# A nanobody against a RovC-like DNA-binding domain

The target is a T6SS transcription factor RovC-like DNA-binding domain-containing protein from Alphaproteobacteria.

Target sequence: MEDGHMAKLDPEIADEVSWADEITSYDEDHFITYLRLLDAEAEGADWREVARIVLHRDSDAEPDRARRCWEAHMKRARWMTEHGYRHLLNAARDD

Starting nanobody: QVQLVESGGGSVQAGGSLRLSCAASGVIDFLMLMGWFRQAPGKQREFVAAIFTTYPPSYYADSVKGRFTITRDNAKNTMYLQMDSLKPEDTAVYYCNAIRIGYSGSLEHYWGQGTQVTVSS

Computed backbone of the complex, before any changes:
């Protein structure tokens, strides 16, 4: 029980995000990750610190890997606000 | 659990204005999206407007763009719908909706009880 909750609150982070025009199972496990990324962006946070804290990538030791991971997840998080929101609203409408 | 309490509905003449409020309380961490839907008699419930809790963009159905404005006070966890230039076609029960990310990662959907908006010609 607690391990499952900890996994969802601090899920494993992939270096890349497989792209689809619908919400994926990876997305479902990472909604909190996306919210944290968007909140950090709205506050003007340094991507290096965001990658370290939210994505668990050492931006000093592996800056290229950390940057790619951050960019991939930021792109997906923005897609959620730009397009993915419709999938969420459709689920509410069908409710 | 999240509780949604709507207010601000009522009757108004065409061309008038109303402001709806929806206050969220309870377990409100990880609220992702809040919005308004409406349902007129004999019609399906339809999307009106939505706003993300952590990012500024808001979204509107084509039928209300330019007339309705959705805003959110994050400190109060309260969402507002300013409805201007109201038309008889806007007559409906308006429902507040919230989408929360549960601790298991699943999406949880919450609805208010609805508030009646009546626009007379």

The site was largely helical and hydrophobic. The nanobody's CDR1 and CDR3 loops met the target's Phe31, Ile32 and Leu88, while CDR2 reached Leu35, Leu38, Thr81 and Tyr85, and framework residues covered Leu89 through Asp95. Numbering runs sequentially along each chain, without an antibody scheme.

All structures and binding effects here are computational estimates that only experiments could confirm. Every change was made in the nanobody, starting from the incumbent, the best design so far.

## Mutant 1

Leu33→Arg, Phe52→Ile and Tyr55→Trp replaced side chains touching, respectively, the target's Leu89, its Thr81 and Tyr85, and its Leu38 and Thr81. The mutant ranked worse and could not be placed reliably. A charge beside Leu89 or a missing ring beside Tyr85 may have hurt.

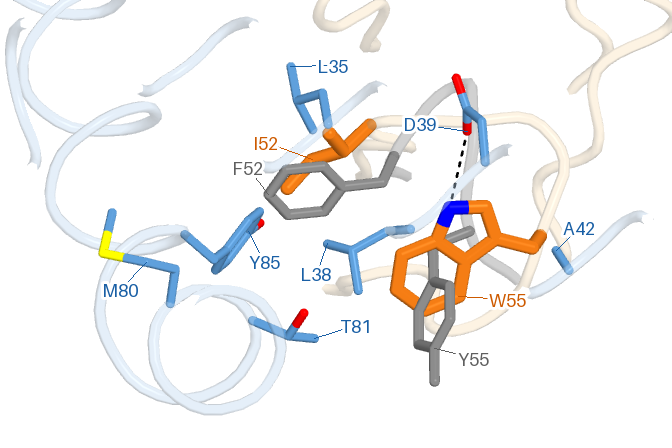
Tyr55→Trp and Phe52→Ile near Leu38, Thr81 and Tyr85, with old side chains gray, new ones orange and target residues blue. Each close-up shows one of several predicted models, with close polar atoms joined by dashes; some don't hold up in repeat predictions, and the text doesn't count them.

## Mutant 2

Leu33→Arg was paired with Thr54→Phe, at contacts with the target's Leu89 and Leu35. Computed binding went down, leaving the pose uncertain. Arginine at 33 was again a suspect, since burying a charge is costly.

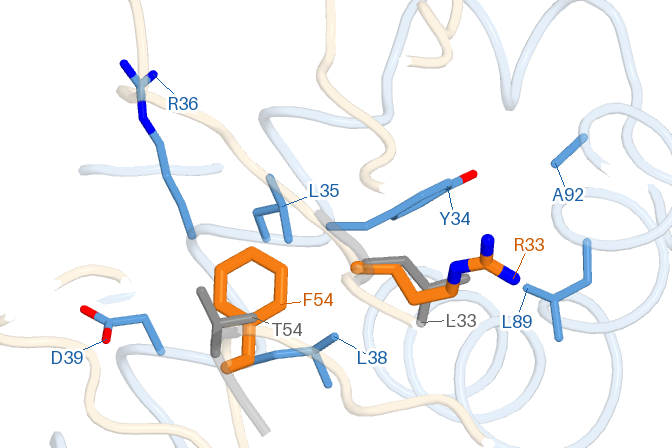
Thr54→Phe and Leu33→Arg, laid onto the earlier pose, near target Leu35 and Leu89.

## Mutant 3

Phe30→Met altered a contact with the target's Leu9 and Ile32. Tyr59→Met removed a ring that lay against target Thr81 and Tyr85 and hydrogen-bonded to Thr81's backbone. Predicted binding was weaker, with no dependable pose. Methionine lacks tyrosine's hydroxyl, which may have mattered.

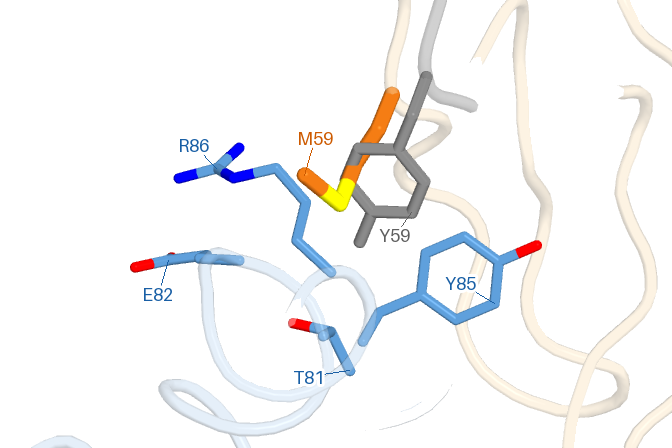
Tyr59→Met near target Thr81 and Tyr85.

## Mutant 4

Leu31→Pro, Ala50→Ser and Tyr55→Arg changed residues that grazed the target's Leu35, touched Leu89, and rested on Leu38 and Thr81, respectively. The combination was expected to hurt, and its placement was unresolved. Proline could have distorted CDR1, while the other changes brought polar groups toward leucines.

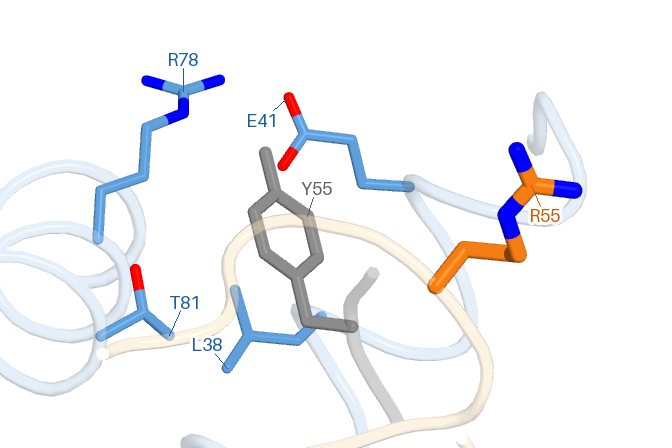
Tyr55→Arg, laid onto the earlier pose, near target Leu38 and Thr81.

## Mutant 5

Phe30→Ile, Leu107→Met and His109→Phe altered contacts with the target's Leu9 and Ile32, its Phe31, and its Ala91 and Ala92, respectively. This mutant ranked worse. Without a trustworthy pose, the contacts offered no explanation.

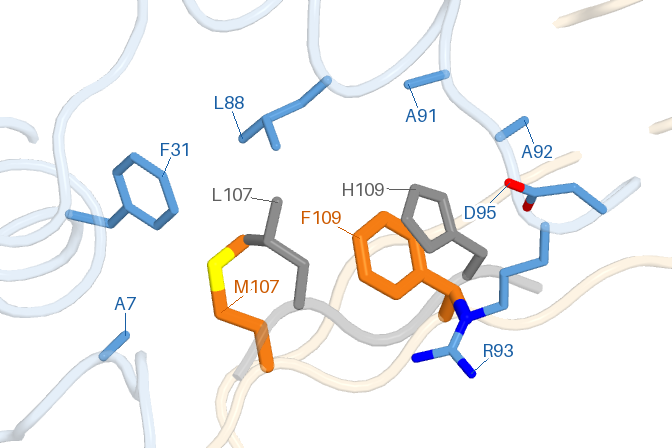
His109→Phe and Leu107→Met near target Phe31, Ala91 and Ala92.

## Mutant 6

Met32→Leu changed a contact with the target's Leu88, and Tyr59→Phe removed the hydroxyl from the ring bonded to Thr81's backbone. Computed binding fell, and the docking was uncertain. As in mutant 3, losing that hydrogen bond was a plausible cause, though unisolated.

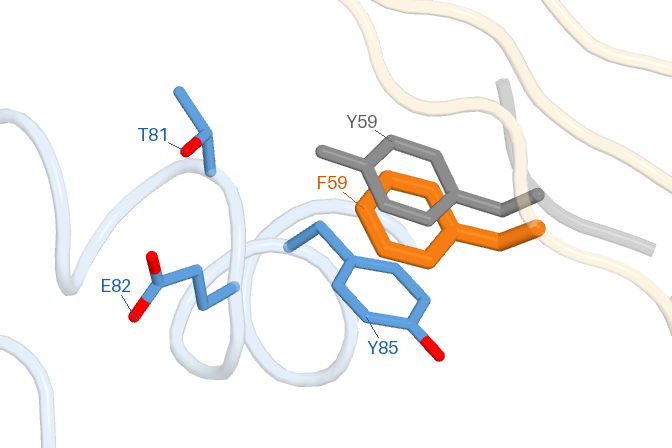
Tyr59→Phe beside target Thr81 and Tyr85.

## Mutant 7

This mutant combined Phe30→Asn, Ile101→Val and Gly105→Arg. Phe30 had touched the target's Leu9 and Ile32, Ile101 had met Phe31, Ile32 and Leu35, and Gly105 had skimmed Lys8 and Glu28. Predicted binding weakened, with no reliable placement. Arginine may have been too bulky for a glycine's place in the loop.

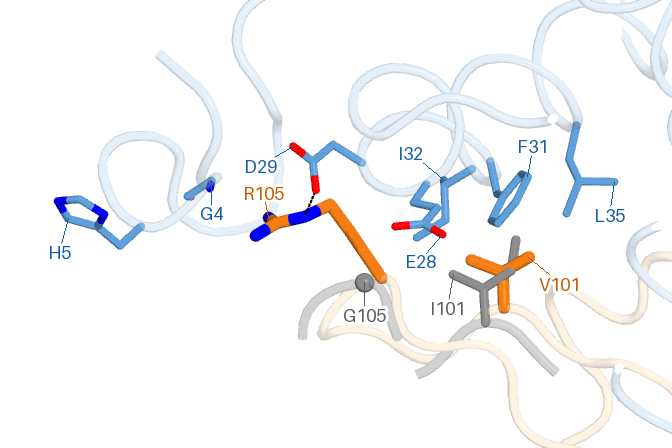
Gly105→Arg and Ile101→Val near target Glu28, Phe31 and Ile32.

## Mutant 8

Phe52→Trp, Ile99→Gln and Leu107→Arg replaced residues resting on the target's Thr81 and Tyr85, its Leu88, and its Phe31, respectively. The mutant ranked better and became the incumbent.

Trp52 kept the old contacts and also reached target Met80. Gln99 hydrogen-bonded to Leu88's backbone. Arg107 formed a salt bridge with Glu28 while lying against Phe31 and Leu88, a natural role for a long side chain with a charged tip. Any of these could have contributed.

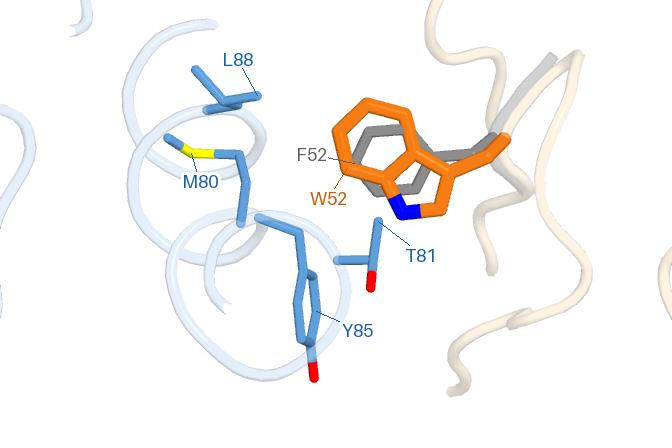
Phe52→Trp among target Met80, Thr81, Tyr85 and Leu88.

## Mutant 9

Met32→Phe came with Ile101→Val. In the incumbent, both old residues touched the target's Phe31 and Leu35, and Ile101 also touched Ile32. Computed binding went up sharply, and both changes were carried forward.

The nanobody's Phe32 met the target's Phe31, while Val101 lay against target Lys8, Asp29 and Phe31. The nanobody's Asp29 also gained contact with Leu9. Pairing aromatic rings beside a smaller neighbour may have improved the fit. Valine had also appeared in mutant 7, so it guaranteed nothing by itself.

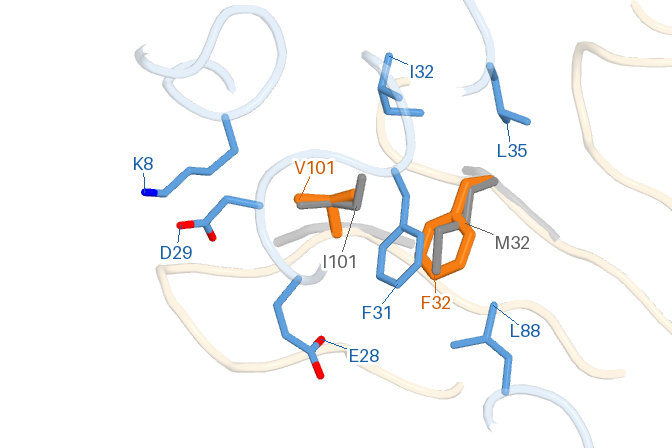
Ile101→Val and Met32→Phe near target Lys8, Asp29 and Phe31, with the old binder laid onto the new pose.

## Mutant 10

The changes were Phe30→Gly, Tyr55→Ile and Ser104→Val. Phe30 now touched the target's His5, Lys8 and Leu9, Tyr55 rested on Leu38 and Thr81, and Ser104 brushed Lys8 and Asp29. Predicted binding was stronger, making this the incumbent.

Ile55 settled against target Leu35, Leu38 and Asp39, Val104 leaned on Lys8, and Val101 reached Ile32. Gly30 made only glancing contact, so the ring there was evidently dispensable in this combination. A branched hydrophobic residue at 55 probably suited the leucines.

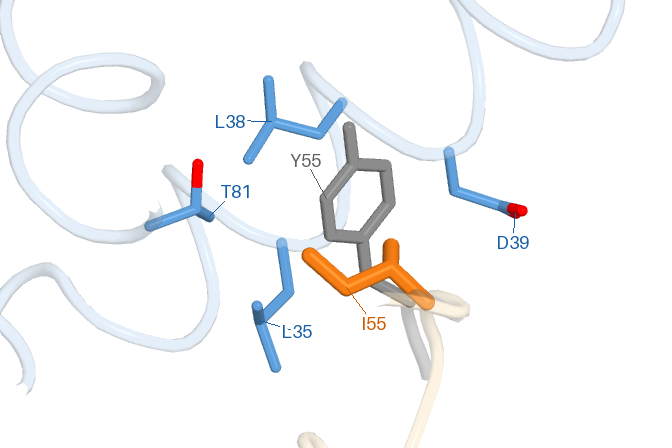
Tyr55→Ile near target Leu35, Leu38 and Asp39.

## Mutant 11

Thr54→Arg changed a residue that only grazed the target's Leu35 and Asp39. Arg107→Thr removed the side chain bridging to Glu28 and covering Phe31 and Leu88. The mutant ranked far worse and had no credible pose. Threonine lacks the charge for that salt bridge, although Arg54 may also have hurt.

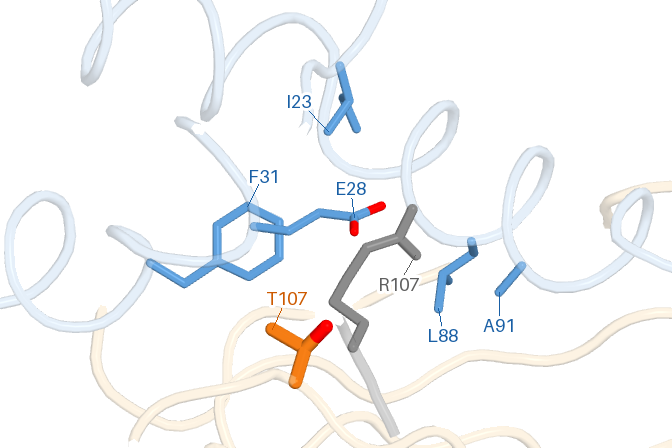
Arg107→Thr near target Glu28, Phe31 and Leu88.

## Mutant 12

Phe32→Trp enlarged the ring touching the target's Phe31, and Thr54→Arg returned at the light contact with Leu35 and Asp39. Computed binding dropped steeply.

Arg54 did form a salt bridge with target Asp39. However, Trp32 traded Phe31 for Ile32 and Leu35, and Trp52 lost Met80 and Thr81. The added bulk probably disturbed packing that the salt bridge could not repay.

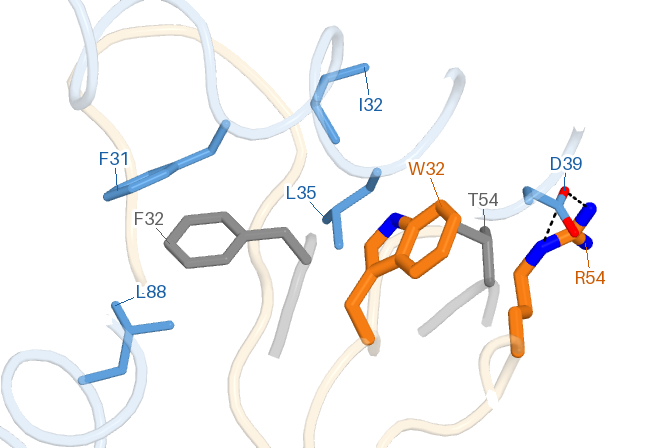
Phe32→Trp and Thr54→Arg near target Phe31, Ile32, Leu35 and Asp39.

## Mutant 13

Phe32→Gln removed the ring against the target's Phe31, while Tyr59→Leu removed the one touching Tyr85 and bonded to Thr81's backbone. Predicted binding was much weaker, and the placement doubtful. Either loss could have been responsible.

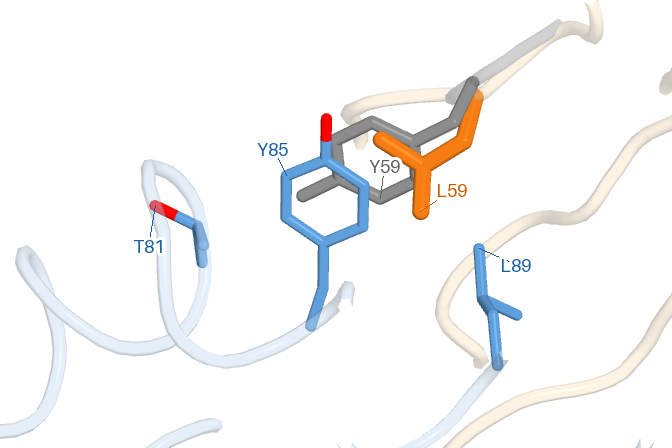
Tyr59→Leu, laid onto the earlier pose, near target Thr81 and Tyr85.

## Mutant 14

Gln99→Gly, Tyr103→Asp and Arg107→Ile were combined. Gln99 had bonded to the target's Leu88 backbone, Tyr103 had brushed His5 and Asp29, and Arg107 had engaged Glu28, Phe31 and Leu88. The result ranked far worse.

The pose shifted. Gly99 scarcely reached target Leu88, Asp103 grazed Leu9, and Ile107 touched Ala7 and Phe31. Losing both the hydrogen bond and the salt bridge likely loosened CDR3's hold.

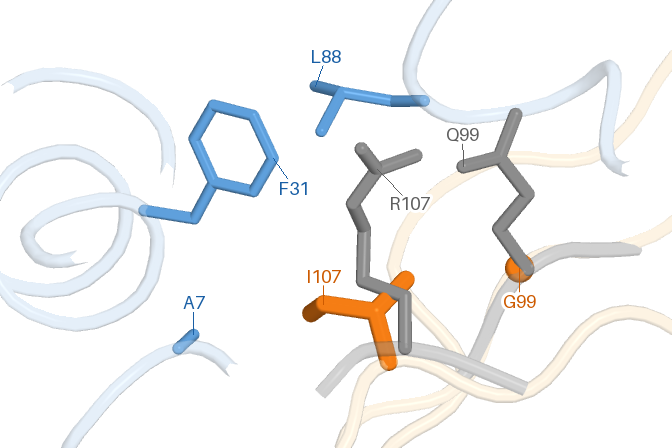
Arg107→Ile and Gln99→Gly near target Ala7, Phe31 and Leu88, with the old binder laid onto the new pose.

## Mutant 15

Gly30→Ser added a side chain near the target's Leu9 and Ile32, and Phe32→Leu replaced the ring against Phe31. The pair was expected to hurt badly and yielded no convincing pose. Leucine may have matched Phe31 poorly, or CDR1 may have needed glycine's flexibility.

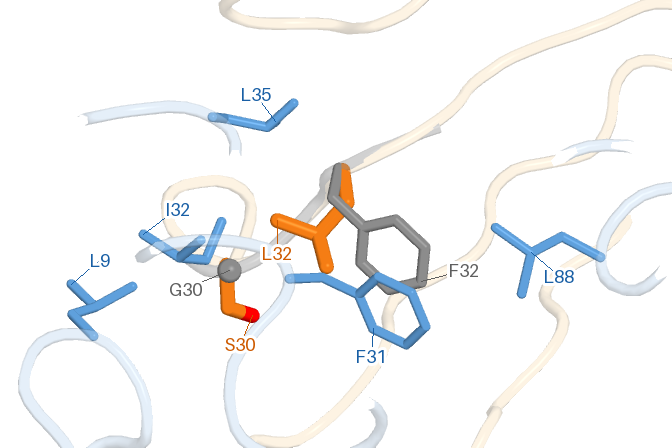
Phe32→Leu and Gly30→Ser, laid onto the earlier pose, near target Leu9, Phe31 and Ile32.

## Mutant 16

Tyr103→Asp and Val104→Ser changed a light contact with the target's His5 and Asp29 and a closer one with Lys8. Computed binding was about the same, so the incumbent stayed.

Asp103 skimmed target Gly4 and Asp29, and Ser104 brushed Lys8 and Asp29. This tolerance suggested that mutant 14 suffered mainly at positions 99 or 107, and that mutant 10 owed little to Val104.

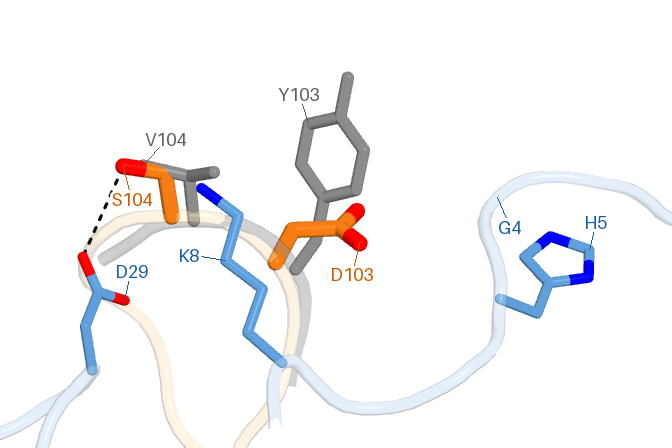
Val104→Ser and Tyr103→Asp near target Gly4, His5, Lys8 and Asp29.

## The final design

Mutant 10 was best overall, ranking far better than the start, with a confidently predicted interface. It carried Phe30→Gly, Met32→Phe, Phe52→Trp, Tyr55→Ile, Ile99→Gln, Ile101→Val, Ser104→Val and Leu107→Arg.

Final sequence: QVQLVESGGGSVQAGGSLRLSCAASGVIDGLFLMGWFRQAPGKQREFVAAIWTTIPPSYYADSVKGRFTITRDNAKNTMYLQMDSLKPEDTAVYYCNAQRVGYVGSREHYWGQGTQVTVSS

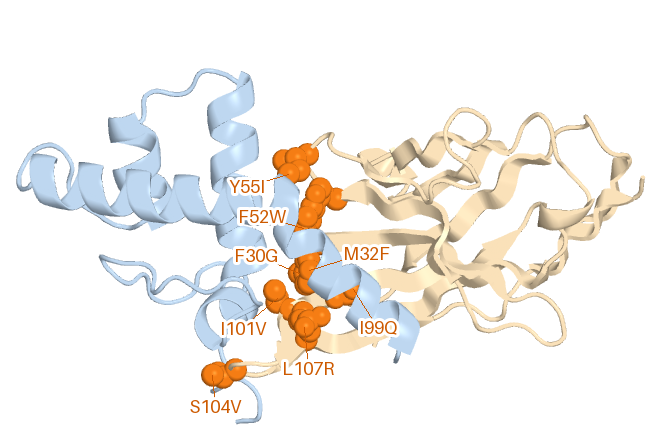
The final complex, target pale blue and nanobody pale orange, with side chains differing from the start as orange spheres.

## What this target wants

No change was tested alone, so these preferences are inferences. The predictions favored closely fitted hydrophobic side chains: Phe32 and Val101 against the target's Phe31, Trp52 against Met80, Thr81 and Tyr85, and Ile55 against Leu35 and Leu38. Around them, they favored polar anchors: Tyr59 and Gln99 bonding to the target's backbone, and Arg107 pairing with Glu28. The nanobody's Phe37, Phe47, Ala50, His109 and Trp111 covered the target stretch from Leu89 to Asp95.

Positions 103 and 104 appeared tolerant, and glycine sufficed at 30. The predictions argued against arginine at 33, bulky residues at 54, replacing Phe32 or Arg107, and giving up Tyr59's hydroxyl.